Our starting design was a 63-residue minibinder, and its target was an IS110-like transposase N-terminal domain-containing protein from Gammaproteobacteria, possibly represented here by a single domain. Nothing was assayed: every structure and every effect on binding came from computation.

The target sequence: MKKSVVQNINVGVDVGKDCLDIHIRPLEEYLKVSNDKKGIGEALKRLRQLTVERIVIEATGRYEMAFVSACAKAALPFSVVNPVHVKRFAGAIGRKAKTDKLDAALIAHFSEVIQPALSTLKPENIQKMADAVARRNQLLEMQTREKNRLQIMQKLFNQV

The starting binder: SEFAEEIAALLIRILKNADKFTDMQLDLLFQVLASIAESGDPEDIRERIESLSDLIDYILSQQ

Co-folded model of the target and the binder:
């Protein structure tokens, strides 16, 4: 009888504006981290402790760029997939989602079964991605400063 | 039924390409197809048939 040890760690990442939800199969481990430099660093620290076969991230075109860039820079195996393919997977298996939002566990299951082709970023595209993330972070920082100013005003006026 | 031909076509497609799927993919594809065949909701059947067909297209496109 031949025993085979096969690495099959598959990671699904549900990317939101403020958070990343990360599910790790077959461990069934769940992480929720902030979608910023600190939270991404925490996620990569955990993922680098594992021999990850594949990390699947949906290409929504909004909030995934920072995490994708970090995976590419860390030489982690990732696949950026069109959300329609994850939606078709969900539809085929009979998952009637309350919303069109897909969760990290579904994405990890998709990664494990479907094994989408790994993505590669050329060095020039990594720099373009990093530049885009930097510009977005500058804008978000400006918005955060404005929100903090508004919250301070709200506290001052809510004193009764 | 009105879906019998579509279901049979999907089964034949899976079998013709069986060597291009992993064991885990084949298990999923057959389980999904059997589940569709047992469904009683025509709208559910049509949506799942379309989703399964697109999923097979996607898997094969990566070969």
């Amino acid at each position: 009888m031949k025993k085979s040890v096969v690495q099959n760690i598959n990671v699904g990442v549900d990317v939101g504006k403020d958070c990343l939800d990360i599910h790790i199969r077959p461990l069934e481990e769940y992480l929720k981290v902030s979608n910023d430099k600190k939270g991404i660093g925490e996620a990569l620290k955990r993922l680098r402790q594992l021999t990850v076969e594949r990390i699947v991230i949906e290409a929504t075109g909004r909030y995934e760029m920072a995490f994708v860039s970090a995976c590419a820079k860390a030489a982690l195996p990732f696949s950026v997939v069109n959300p329609v393919h994850v939606k078709r997977f969900a539809g085929a298996i009979g998952r009637k989602a309350k919303t069109d939002k897909l969760d990290a566990a579904l994405i990890a299951h998709f990664s494990e079964v479907i094994q989408p082709a790994l993505s590669t970023l050329k060095p020039e595209n990594i720099q373009k991605m990093a530049d885009a993330v930097a510009r977005r972070n500058q804008l978000l920082e400006m918005q955060t400063r404005e929100k903090n100013r508004l919250q301070i005003m709200q506290k001052l006026f809510n004193q009764v | 039924s009105e879906f019998a031909e579509e279901i049979a076509a999907l089964l034949i497609r899976i079998l013709k390409n069986a060597d291009k799927f992993t064991d885990m993919q084949l298990d999923l594809l057959f389980q999904v197809l059997a589940s569709i065949a047992e469904s009683g909701d025509p709208e559910d059947i049509r949506e799942r048939i379309e989703s399964l067909s697109d999923l097979i297209d996607y898997i094969l496109s990566q070969q």

The binder laid its second and third helices against a mostly helical patch of the target. From helix 2, M24, L28 and V32 covered a largely hydrophobic surface that included target F89, I93 and V113, while Q25 hydrogen-bonded to the target backbone. From helix 3, L55, Y58 and I59 gathered around target I114, and E50 and D54 formed salt bridges with target R88. Binder R48 and Q62 added backbone hydrogen bonds at either end.

We compared each candidate with the best design so far, the incumbent.

## Candidate 1

The verdict on R48K was detrimental to predicted binding. Binder R48 had hydrogen-bonded to the backbone of target A92 and rested against G94, whereas lysine only grazed that stretch. Binder L55 picked up target R88, but packing loosened at binder positions 32, 51 and 55. Since the charge was unchanged, arginine's reach and hydrogen-bonding geometry probably mattered.

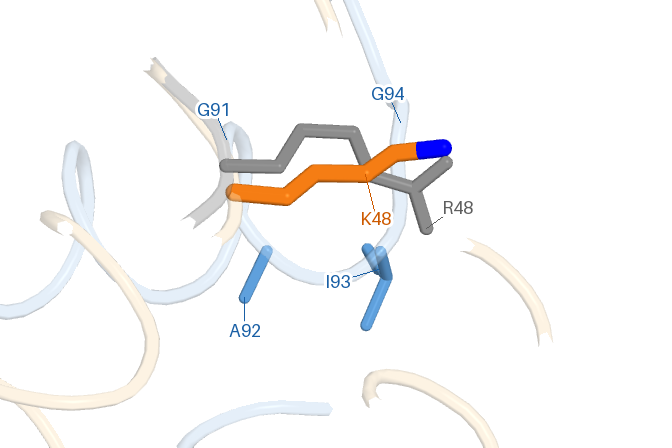
R48K beside target G91, A92, I93 and G94, with the old side chain in gray, the new one in orange and the target's residues in blue. The close-ups each come from a single predicted structure, whose polar contacts are dashed; a bond that most other predictions lack is treated as absent in the text.

## Candidate 2

For M24I/R48L, the predicted change in binding was a large decrease, and the complex could no longer be placed reliably. Binder M24 had lain against target E112 and V113. Isoleucine offered less reach there, and leucine could not supply arginine's hydrogen bond. Either might have been responsible.

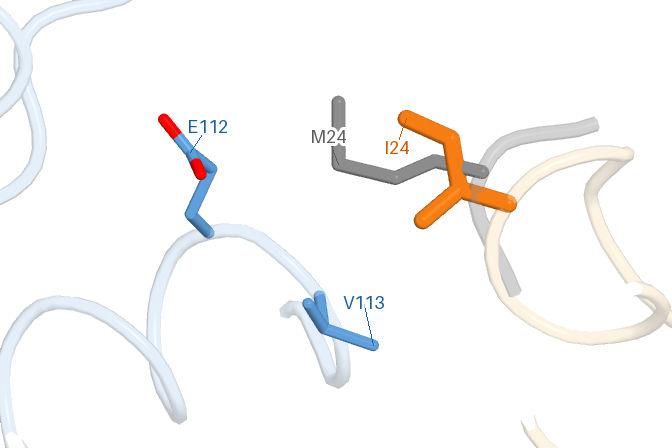
M24I near target E112 and V113.

## Candidate 3

With Q25V/R48H, the expected consequence for complex formation was a heavy loss, with no trustworthy binding arrangement. Binder Q25 had hydrogen-bonded to the backbone of target V113 and I114, which a valine side chain cannot do. Histidine was also shorter than arginine, so the pair may have released two backbone anchors at once.

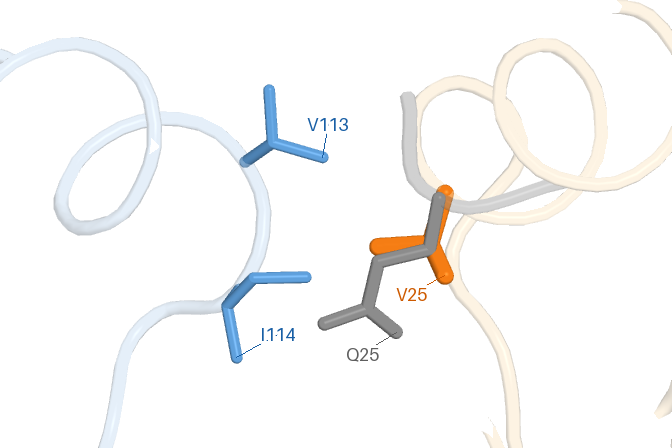
Q25V with target V113 and I114, the variant overlaid on the earlier design's pose.

## Candidate 4

M24N/R48W was judged strongly detrimental to modelled binding, and its docking was uncertain. Asparagine put a short polar group where methionine had covered target V113. Tryptophan put a rigid ring where arginine had reached the backbone of target A92. We could not separate their effects.

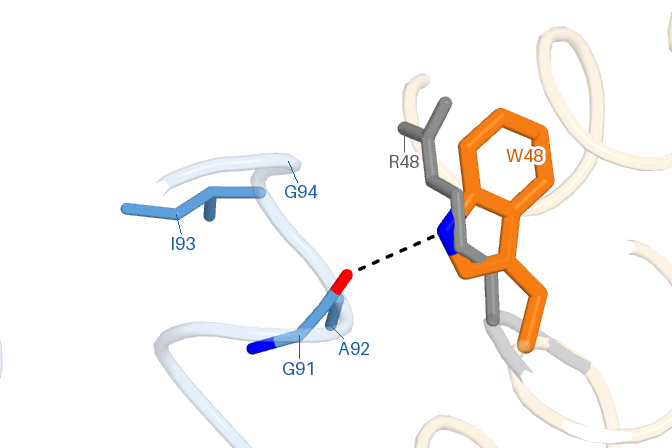
R48W alongside target G91, A92, I93 and G94.

## Candidate 5

Predicted binding fell sharply for M24Q/S51K, leaving no dependable structure of the complex. Binder S51 had sat against target R88, G91 and A92, so lysine may have crowded that spot and brought like charges together. Glutamine also made position 24 more polar, however, and could have shared the blame.

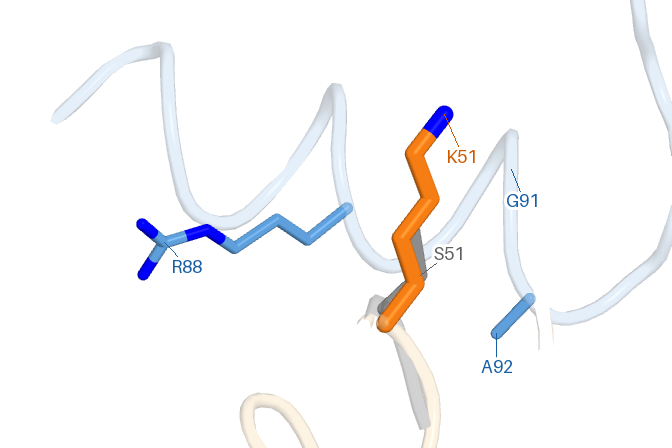
S51K facing target R88, G91 and A92.

## Candidate 6

Y58F/Q62W brought a large computed loss in complex formation, without a credible pose. Binder Y58 had contacted target H85, F110, I114 and P116, while Q62 had touched P116 and hydrogen-bonded to the backbone of A117. Removing the tyrosine hydroxyl, replacing the glutamine amide with a bulky ring, or both, may have unsettled this end.

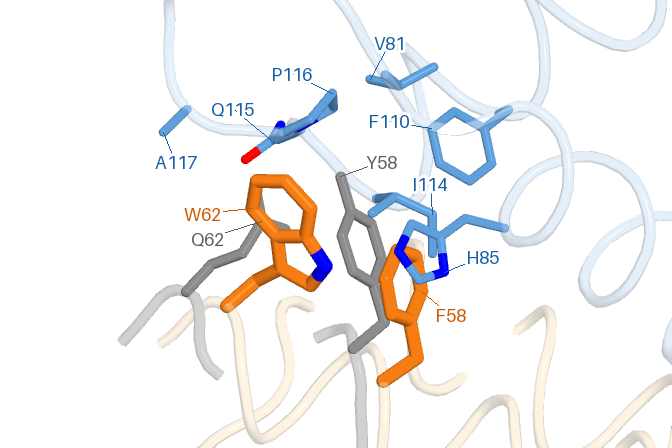
Y58F/Q62W among target residues including H85, F110, I114, P116 and A117.

## Candidate 7

The prediction for L28F/G40K came back beneficial. Binder L28 had touched target F89 and V113; phenylalanine kept both and reached I93 and I114 as well. Position 40, in a binder loop, had no lasting target contact before or after.

The neighbors adjusted too. Binder T22 gained a hydrogen bond to target Q115, and M24 shifted from target E112 toward Q115. Binder Q25 let go of target V113 but kept its bond to I114. Fuller coverage of the hydrophobic patch by the ring seemed the likeliest explanation, although neither substitution was tried alone. Both went forward in the new incumbent.

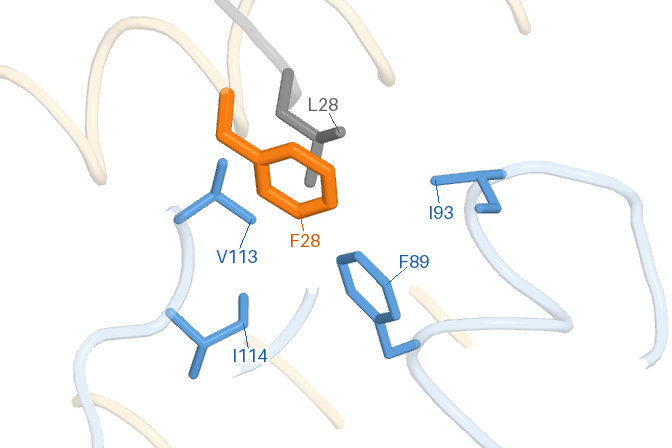
L28F with target F89, I93, V113 and I114.

## Candidate 8

For Q25K/F28A, we saw a steep drop in predicted binding and no reliable placement. Alanine removed the ring that had spanned the hydrophobic patch, and lysine replaced the amide bonded to the backbone of target I114. The lost packing was a plausible cause, but the lysine could also have contributed.

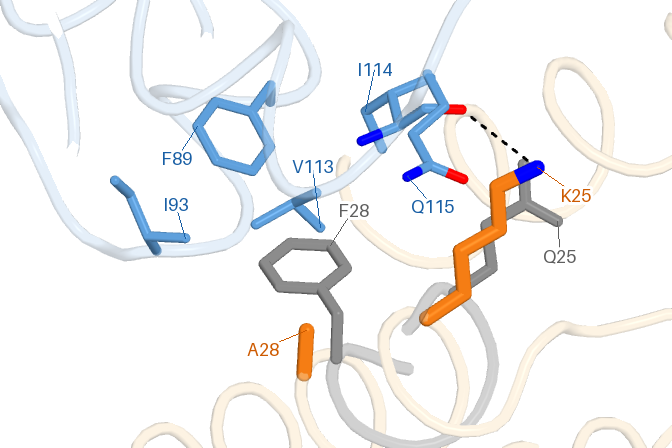
Q25K/F28A near target F89, I93, V113, I114 and Q115.

## Candidate 9

E2I made essentially no difference to modelled complex formation. Neither glutamate nor isoleucine engaged the target consistently from this spot near the binder's N-terminus, so the added hydrophobic surface apparently had nothing to work with. The incumbent stayed.

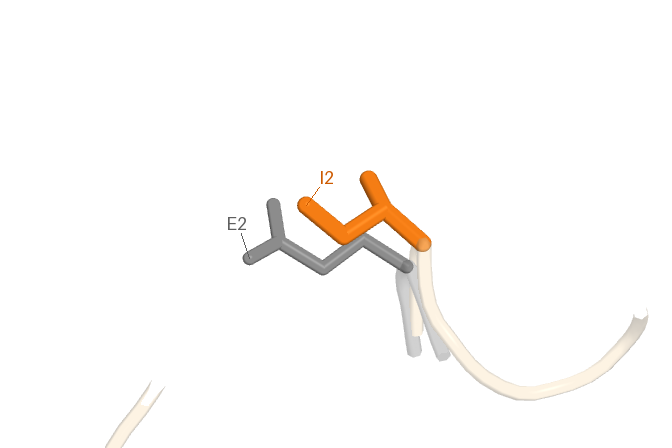
E2I, with no target residue near enough to be drawn.

## Candidate 10

Our verdict on L55Y was severely detrimental to predicted binding, and the model could not settle on a complex. Binder L55 had fitted against target F89 and I114 in the middle of the interface. Tyrosine was probably too large for that space, or its hydroxyl lacked a partner. Seven positions' worth of helix on either side could hardly make up for a poor fit here.

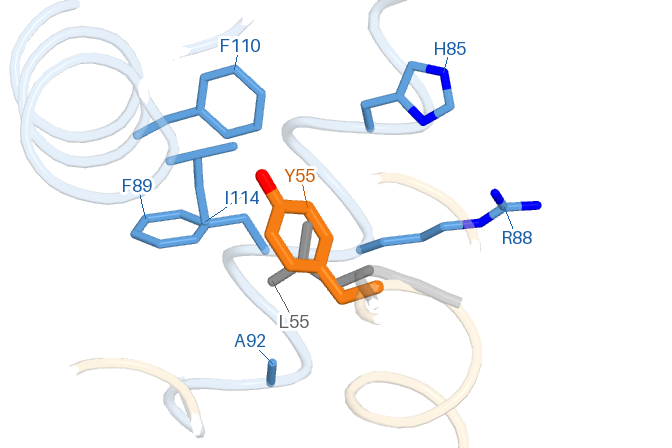
L55Y amid target H85, R88, F89, A92, F110 and I114.

## Candidate 11

Computed binding decreased greatly with S51L/Y58E. Leucine touched the same target residues as serine had. Glutamate at binder position 58 formed a hydrogen bond with target H85 and a salt bridge with R88, and it still touched I114, but the contact with F110 disappeared.

Helix 2 also shifted, regaining links to target E112 and V113 while losing its contacts with Q115 and its hydrogen bond to I114. The new polar interactions may have been poor compensation for aromatic packing, though crowding by the leucine remained possible.

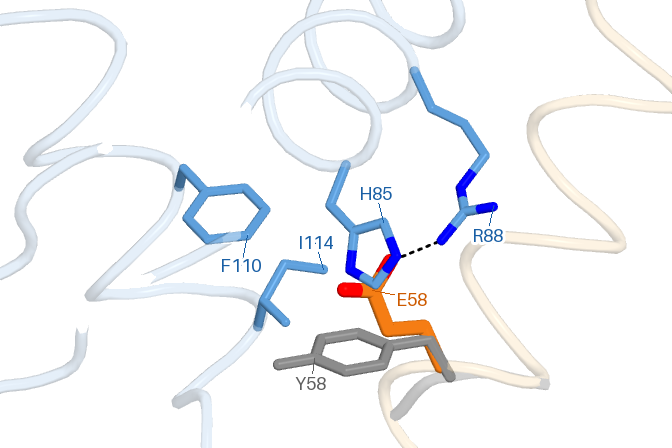
Y58E with target H85, R88, F110 and I114, the old binder overlaid on the new pose.

## Candidate 12

For I14V/S39D, the expected consequence was a gain in complex formation. Neither binder position, one in helix 1 and one in a loop, held a steady contact with the target in either design. The only addition was binder L52 packing against target A92. A subtle adjustment of the helices was conceivable, but the contacts did not really explain the result. Both substitutions entered the incumbent.

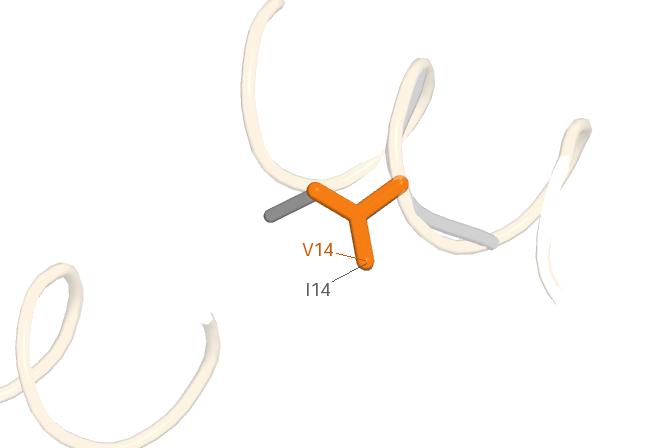
I14V, with no target residue within drawing range.

## Candidate 13

M24R was assessed as beneficial to predicted binding. Methionine had rested on target V113 and Q115. Arginine gave up V113 and kept Q115, while adding a salt bridge to target E53 and a hydrogen bond to the backbone of E112. Binder T22 also settled against target Q115.

This single substitution suggested that the edge of the site suited a long, positively charged side chain able to reach polar partners. We carried it forward.

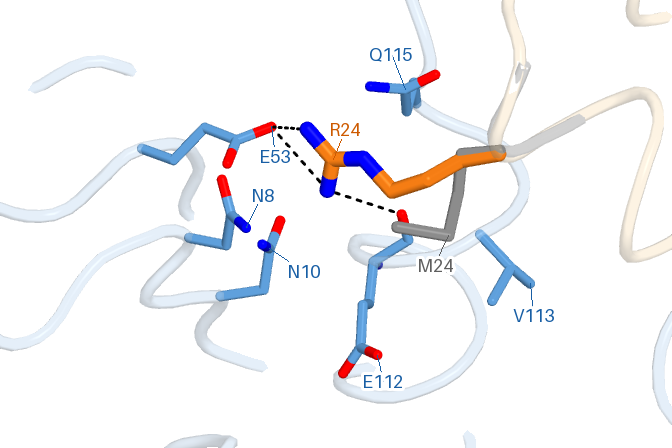
M24R near target residues including E53, E112, V113 and Q115.

## Candidate 14

The modelled change in binding for R24N/F28Q was a large decrease, with no convincing docked structure. Asparagine lacked the length and charge for the salt bridge to target E53, and glutamine offered a polar amide to the hydrophobic patch around target F89. Either could have been costly.

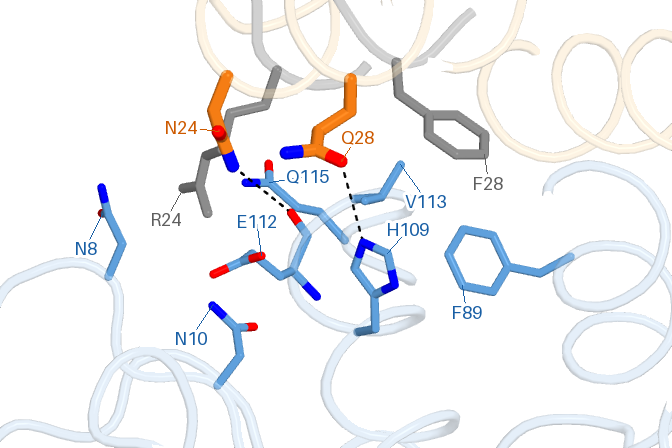
R24N/F28Q with target residues including F89, E112, V113 and Q115.

## Candidate 15

R24E meant a predicted loss for complex formation. Glutamate only brushed target V113 and Q115, and both the salt bridge to E53 and the backbone bond to E112 were gone. Farther away, binder Y58 lost target F110. An acid was probably unwelcome near those target glutamates, which supported our reading of arginine's benefit.

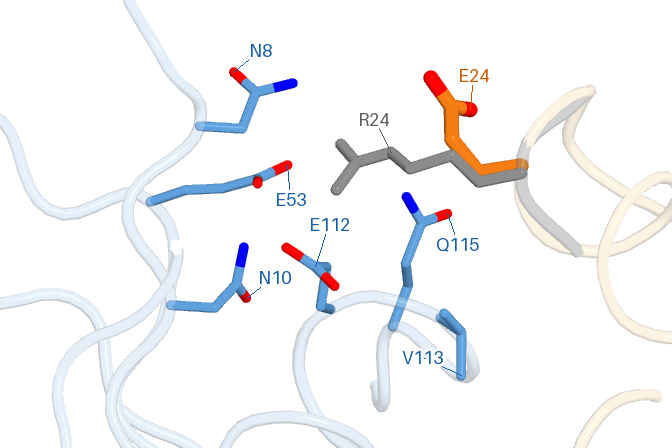
R24E near target residues including E53, E112, V113 and Q115.

## Candidate 16

R48M/L55R proved highly detrimental in the prediction, and its binding mode was unresolved. Methionine could not reproduce the hydrogen bond to target A92. Arginine introduced bulk and charge where leucine had met target F89 and I114, close to the positive R88. Both positions had been sensitive to single substitutions, so we could not single out either.

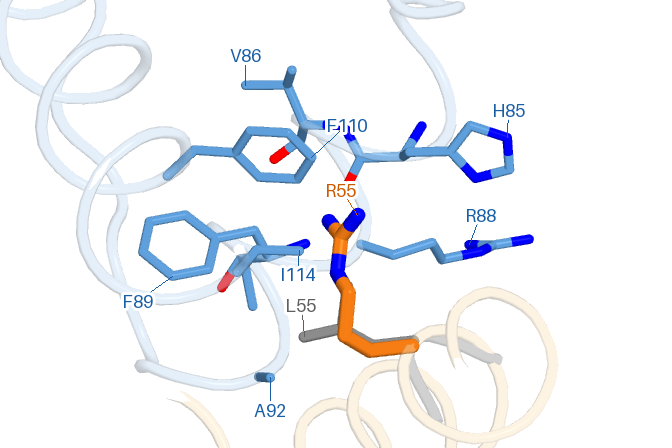
L55R with target residues including R88, F89 and I114, the variant overlaid on the earlier design's pose.

## What this target wanted

The best design overall was candidate 13, carrying I14V/M24R/L28F/S39D/G40K. Its interface was modelled with confidence, and its predicted binding was far better than that of the start.

Its sequence: SEFAEEIAALLIRVLKNADKFTDRQLDFLFQVLASIAEDKDPEDIRERIESLSDLIDYILSQQ

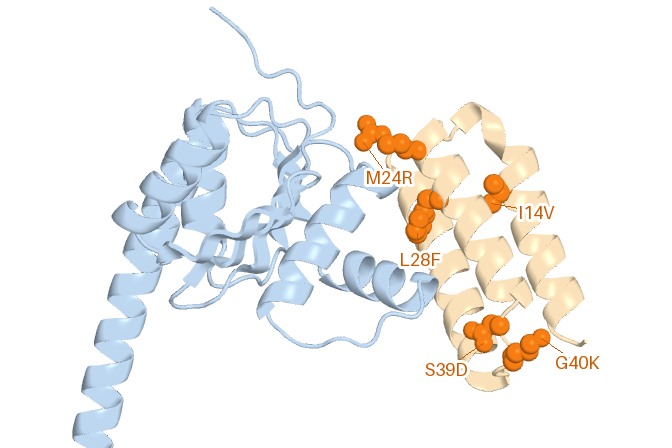
The whole final complex, with the target in pale blue, the binder in pale orange and the side chains that differ from the start as orange spheres.

The predictions favored a closely fitted hydrophobic center. Binder F28 spread across target F89, I93, V113 and I114, while the smaller L55 fitted against F89 and I114. Binder Y58 covered target H85, F110 and I114, with V32, L52 and I59 completing the surface.

Around that center, they favored polar side chains with the reach to meet specific partners. The evidence was clearest for binder R24, at target E53 and the E112 backbone, and binder R48, at the A92 backbone. The best design also kept a small S51, the salt bridge from D54 to target R88, and hydrogen bonds from T22, Q25 and Q62 to target Q115, I114 and A117, respectively, though none was tested alone.

The clearest things to avoid were an acid at binder position 24, lysine at 48 and tyrosine at 55. More tentatively, from paired substitutions, the predictions argued against small or polar residues at 28, bulk at 51, and charge at 55 or 58.